The surface our nanobody covered lies toward the C-terminal end of an anti-anti-sigma factor from Actinosynnema. It combines strands bearing arginine and glutamate with a tail that ends in alanine, proline and phenylalanine. The structures were all computed, so take every effect on binding as a prediction and never as a measurement.

Here is the target: MRHHGRTPVVHVAGEVDLVSAPVLRGALDLALEHRPPVLVLDLREVRLLAVAGLAALTGACLRAGELTRLRVVATHHAVLRPLRVTALDRLVEVRPCLGEALAPF

And here is the starting nanobody: QVQLVESGGRLVQTGGSLRLSCAASGDIFNINMMGWFRQAPGKEREFVAAINLIDGKEYYADSVAGRFTISRDNAKNTVALQMNSLKPEDTAIYYCAAKKKRLGRPTELYWGQGTQVTVSS

Modelled complex:
Amino acid sequence: MRHHGRTPVVHVAGEVDLVSAPVLRGALDLALEHRPPVLVLDLREVRLLAVAGLAALTGACLRAGELTRLRVVATHHAVLRPLRVTALDRLVEVRPCLGEALAPF
Amino acid sequence: QVQLVESGGRLVQTGGSLRLSCAASGDIFNINMMGWFRQAPGKEREFVAAINLIDGKEYYADSVAGRFTISRDNAKNTVALQMNSLKPEDTAIYYCAAKKKRLGRPTELYWGQGTQVTVSS
């Protein structure tokens, strides 16, 4: 028996700061609308994840609750360090590549 | 801790078949899924197949669907991957993976050391 559900992927690039975080929040809200079992946030192209971006991610975690597991794809210190410092890496599943993030694990 | 030991990787010809096995040991009580990933030289590790140990549901990557079959072997914490109609593109190190169920926490993933599969022309 195979799992056939579609997993939404939100791709983010550049800097996520006060100006751009509302766009990210809107994309996350849209992706969570259908209550997918997993939502993947691809941050591999993010150069800066500022406090406003971290707040958007925190809000998405709270909105997702137990219904949606939030996964982040990241390898760069510009993303990994803020996630560790804020302990968001205890709330989301951090994966090193998109293929592992989309796996049913 | 969970230890995963893969076996069965070897050199085979295109069109051939191969069976990989993986046994889990150690703190295995909460393992609810086991499966396989692979990594070819110069590529990212990619998902191959998995089986949910609670309900038996099987998952396959599109690239292997219809050719590979995952099954639970004789023990609850042993899985096998039957690989048929092998292609040179299947050449990779195959890693066994296991997932523990954790209430209210991110998933814990465990990895084996890998077993080399080489498919020759």
């Amino acid at each position: 028996m195979r799992h056939h559900g579609r997993t939404p992927v939100v791709h983010v690039a550049g800097e996520v700061d006060l100006v751009s975080a509302p766009v990210l929040r809107g994309a996350l809200d849209l992706a969570l609308e259908h209550r997918p079992p997993v939502l993947v946030l691809d941050l591999r192209e993010v150069r800066l994840l500022a406090v406003a971006g971290l707040a958007a991610l925190t809000g998405a975690c709270l909105r997702a609750g137990e219904l949606t597991r939030l996964r982040v794809v990241a390898t760069h210190h510009a993303v990994l360090r803020p996630l560790r410092v804020t302990a968001l890496d205890r709330l989301v599943e951090v994966r090193p590549c998109l293929g592992e993030a989309l796996a049913p694990f | 801790q969970v230890q995963l030991v893969e076996s069965g990787g070897r050199l085979v010809q295109t069109g051939g078949s191969l069976r990989l096995s993986c046994a889990a040991s150690g703190d295995i009580f909460n393992i609810n899924m086991m499966g396989w990933f692979r990594q070819a030289p110069g590529k990212e590790r990619e998902f191959v197949a998995a089986i949910n140990l609670i309900d038996g549901k099987e998952y396959y990557a599109d690239s292997v669907a219809g050719r590979f079959t995952i099954s639970r072997d004789n023990a609850k914490n042993t899985v096998a991957l039957q690989m048929n109609s092998l292609k040179p593109e299947d050449t990779a190190i195959y890693y066994c993976a296991a997932k523990k169920k954790r209430l209210g926490r991110p998933t814990e993933l465990y990895w084996g050391q890998g077993t080399q599969v080489t498919v020759s022309s």

Numbering runs sequentially along each chain, without an antibody scheme. At the outset, the target's terminal F105 sat among binder residues M33, F37, F47, A50, A97, K99 and L109, while binder R45 formed a salt bridge with target E100.

The first mutant, K99->W in CDR3, was less likely to bind than the starting design, by the model. The lysine had rested against target F105, close to the positive charge of target R69. With tryptophan, the nanobody could not be placed reliably, perhaps because the rigid double ring needed too much room.

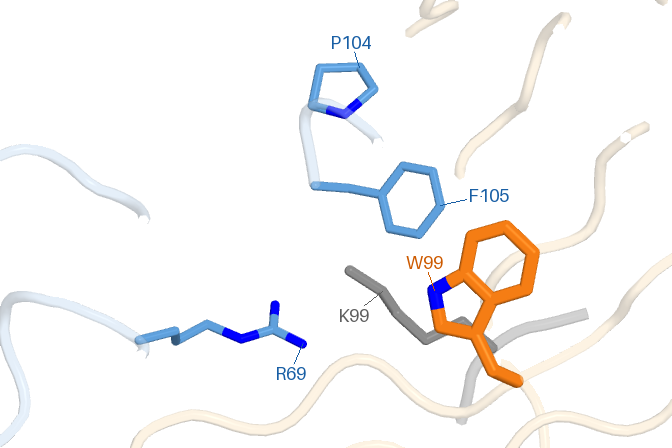
K99->W near target R69, P104 and F105, with the old side chain gray, the new one orange and target residues blue. Dashes in these pictures mark polar contacts in a single prediction; the text counts only contacts that most of the models share.

T107->N, also in CDR3, was predicted to bind about as tightly as the start and was not kept. Threonine had hydrogen-bonded to target E93, whereas asparagine only grazed E93 and R69. Apparently that bond could be spared.

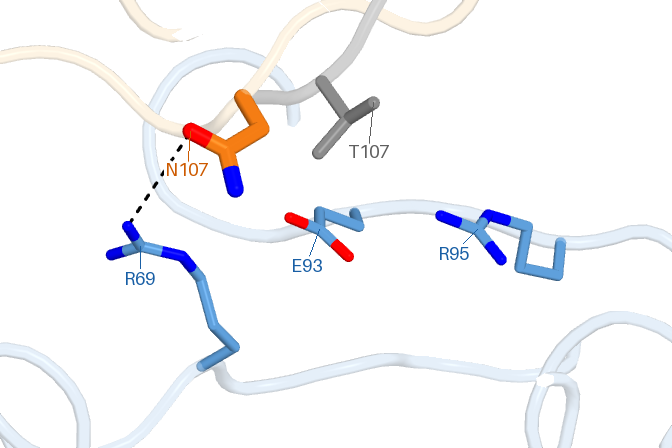
T107->N beside target R69, E93 and R95.

K99->R was predicted to bind more tightly, and became the best design so far. Arginine kept the contact with target F105 and added a hydrogen bond to the backbone of target P104. It was still near target R69, so the new bond is a likelier explanation than any relief of repulsion.

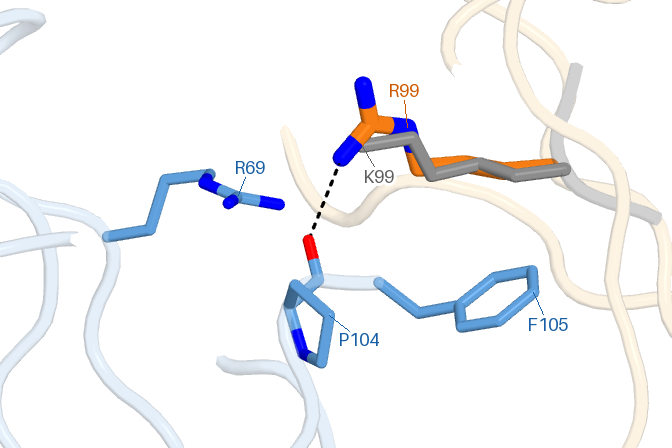
K99->R beside target R69, P104 and F105.

On that background, the CDR3 pair R102->Y/T107->N was superior by the score and was carried forward. Binder R102 had lacked a steady partner, but Y102 made a backbone hydrogen bond to target R69. N107 also bonded to R69, while retaining a backbone bond to target E93. Binder R105 gained a backbone bond to R69 too, and K101 replaced R99 as the binder charge near it. The loop seems to have fitted better around this arginine, though neither mutation can take the credit alone.

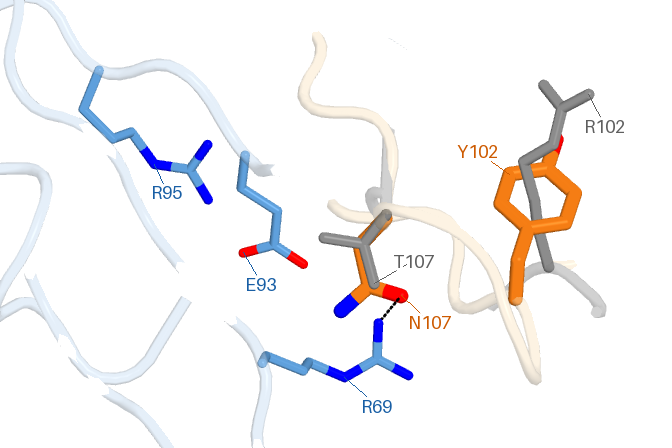
R102->Y/T107->N with target R69, E93 and R95.

With G35->R in CDR1, the nanobody was far less likely to bind, by the model. Glycine had sat at the very edge of target F105, and the mutant found no dependable binding position. A long, charged side chain probably crowded the space around that ring.

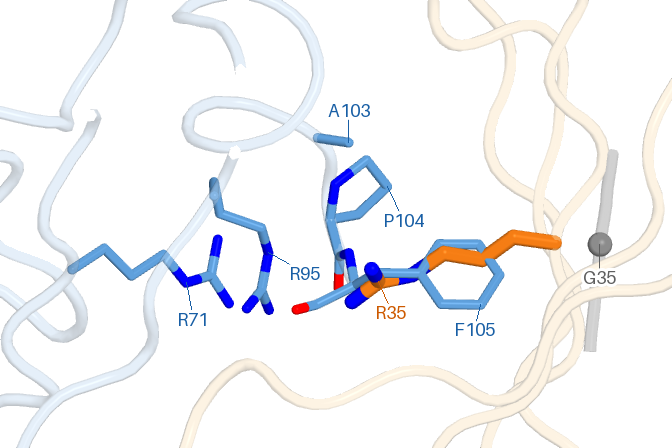
G35->R laid onto the earlier design's pose, with target R71, R95, A103, P104 and F105.

E58->L in CDR2 was about level by the score, and was left behind. Neither glutamate nor leucine made lasting contact with the target, which fits the lack of effect.

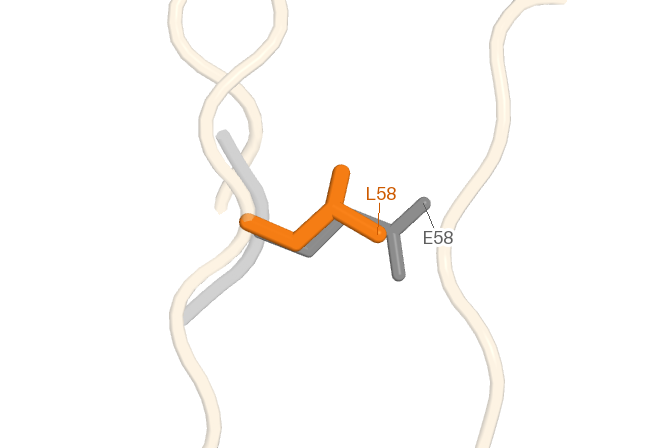
E58->L, with no target residue close enough to be drawn.

Next came M33->L/L103->R, which was more likely to bind, by the model, and became the best design so far. In CDR1, leucine lay against target F105 as methionine had. In CDR3, L103 had leaned on target E66, which the arginine only brushed. A branched leucine may suit the ring, and a positive charge may suit the glutamate, but the two effects were not separated.

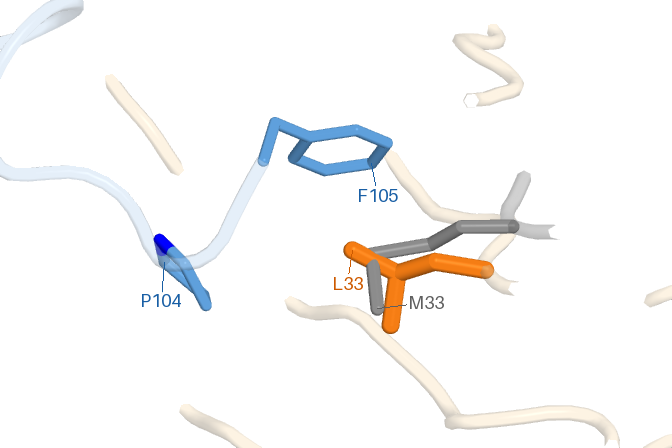
M33->L beside target P104 and F105.

A98->N/P106->A, both in CDR3, was predicted to bind more weakly. Position 98 stayed at the fringe of target F105. Proline had lain along target R90, L91, V92 and E93, and alanine kept most of that contact while bonding backbone to backbone with R90. However, binder Y102 lost its bond to target R69, and binder R105 approached the like charge of target R90. Proline's rigidity may have been holding the loop in shape.

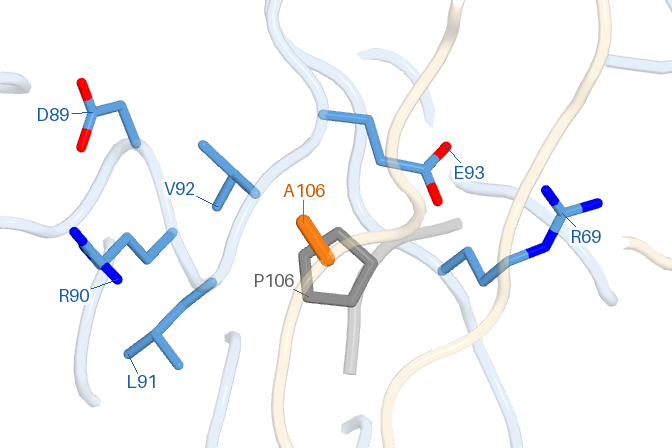
P106->A with target R69 and the stretch from D89 to E93.

L33->A/K101->R was far inferior by the score. Alanine still reached target F105, and position 101 still put a positive charge near target R69. But binder F47 lost its contact with F105, and binder R99 lost its bond to target P104. Shrinking residue 33 may have loosened the pocket around the tail, though the arginine could share the blame.

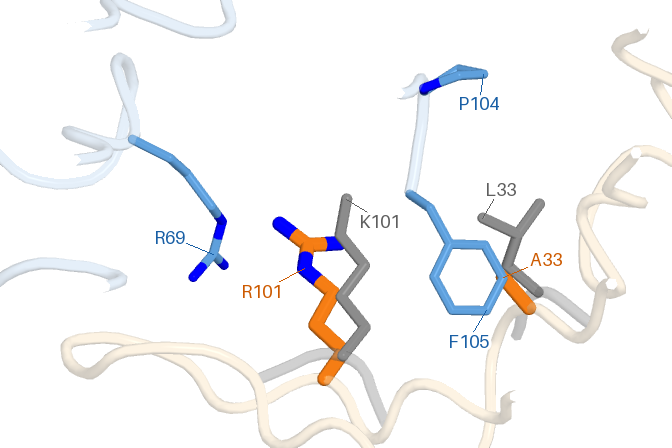
L33->A/K101->R with target R69, P104 and F105.

G104->A in CDR3 left predicted binding essentially unchanged and was not retained. Both residues just skimmed target E66. Binder R103 settled against that glutamate, without evident benefit.

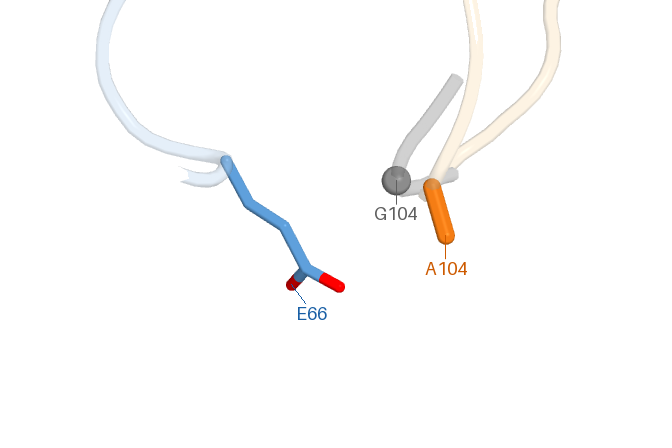
G104->A beside target E66.

Y59->D/R103->N was less likely to bind, by the model. In CDR2, aspartate still touched target P104, but it had no aromatic face to offer the proline ring. Asparagine gave up the positive charge and the light contact with target E66. The bonds from binder R99 to target P104 and from binder Y102 to target R69 also disappeared, and either mutation could have been responsible.

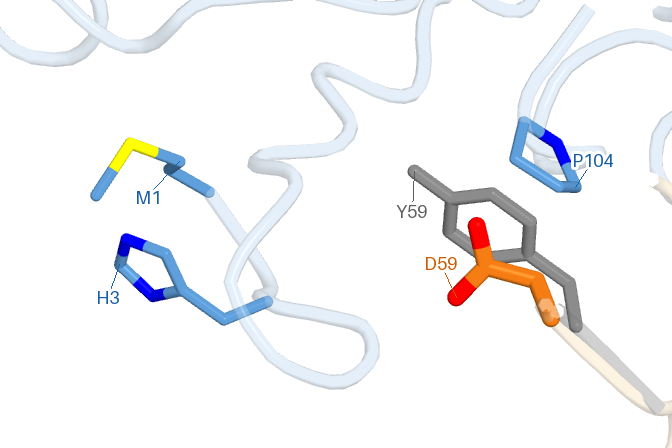
Y59->D with target M1, H3 and P104.

G35->S/L109->V was predicted to bind far more weakly. Glycine had bordered target F105, and L109 in CDR3 had pressed against target R95 and F105. The mutant had no trustworthy placement, so we cannot read its contacts. Added bulk at 35, shorter reach at 109, or both may have spoiled the pocket.

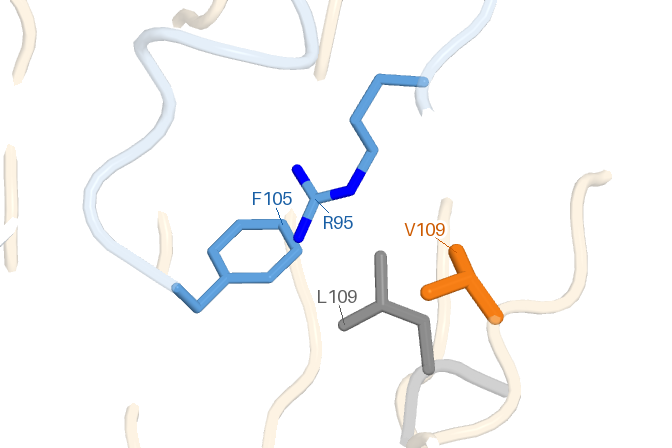
L109->V beside target R95 and F105.

K101->Y in CDR3 was superior by the score and became the best design so far. Lysine had held a positive charge near target R69, while the neutral tyrosine made only glancing contact with it. With no new bond to point to, the likely gain was the removal of repulsion.

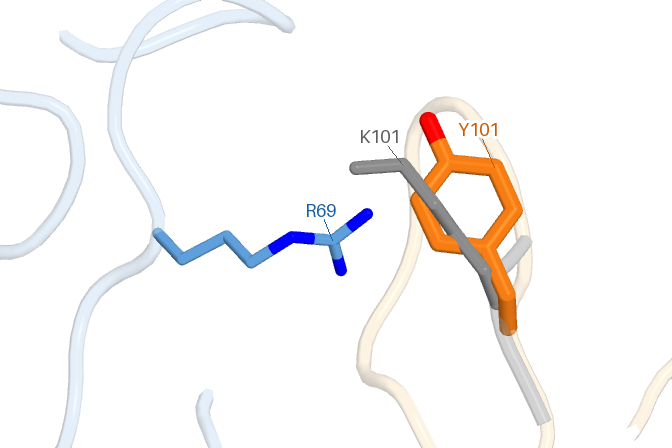
K101->Y beside target R69.

By the model, A50->F in CDR2 was far less likely to bind. The small alanine had fitted directly against target F105, and with phenylalanine no convincing complex emerged. The new ring presumably took up space that the target's own ring needed.

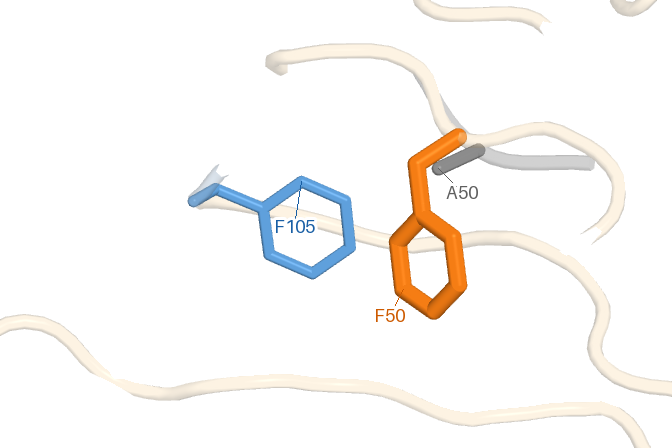
A50->F beside target F105.

Y102->D was far inferior by the score. You might expect an acid to suit target R69, but aspartate found no steady partner, and the backbone bonds to R69 from binder positions 102 and 105 were lost. Binder R99 traded its bond to target P104 for a salt bridge with E93, near the target's positive R69 and R95. Binder P106 also left target R90. Tyrosine may therefore have supported the arrangement of the whole loop.

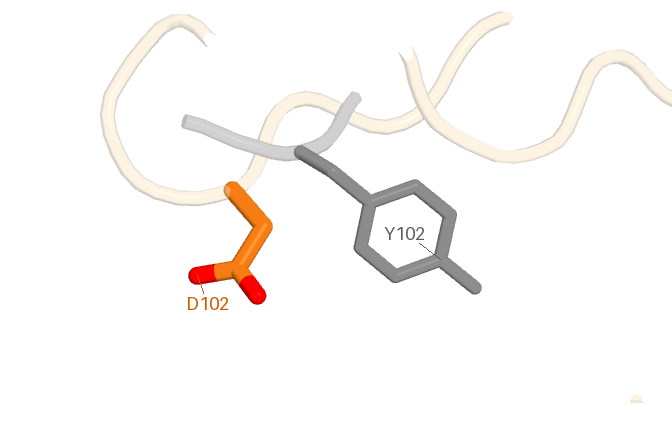
Y102->D, with no target residue near enough to be shown.

Y59->F/Y101->R was predicted to bind more weakly than the best design so far. Phenylalanine kept the contact with target P104, while arginine restored a positive charge beside target R69. Renewed repulsion would agree with what we saw for lysine there, although the missing hydroxyl at 59 may also have mattered.

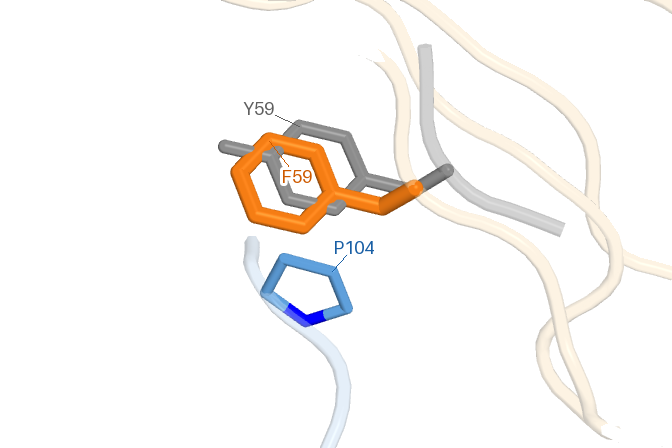
Y59->F beside target P104.

The best design overall thus carried M33->L/K99->R/K101->Y/R102->Y/L103->R/T107->N, and it was predicted to bind far more tightly than the start. Its interface was modelled with confidence and included a salt bridge from binder R103 to target E66, though binder R99 lay near the like charge of target R71.

Here is its sequence: QVQLVESGGRLVQTGGSLRLSCAASGDIFNINLMGWFRQAPGKEREFVAAINLIDGKEYYADSVAGRFTISRDNAKNTVALQMNSLKPEDTAIYYCAARKYYRGRPNELYWGQGTQVTVSS

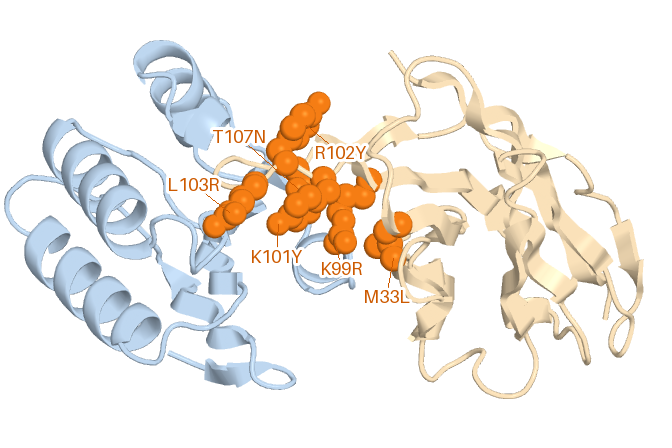
The whole final complex, with the target pale blue, the binder pale orange and side chains that differ from the start as orange spheres.

So what does this target want from a binder? The predictions favored a snug, largely hydrophobic pocket for its terminal F105, lined by binder L33, F37, F47, A50, A97 and L109. They favored arginine at 99, able to touch that ring and bond to the target backbone beside it. The best design also kept binder Y59 against target P104, and binder R45 and W111 at target E100.

Along CDR3, the predictions favored an uncharged residue at 101, tyrosine at 102 and hydrogen bonds to target R69 and E93. Arginine at 103, proline at 106 and asparagine at 107 belonged to that arrangement, though their support came from paired mutations. What the predictions disfavored was bulk at 35 or 50, tryptophan at 99, a positive charge at 101, aspartate at 102 and, less certainly, smaller side chains at 33 or 109.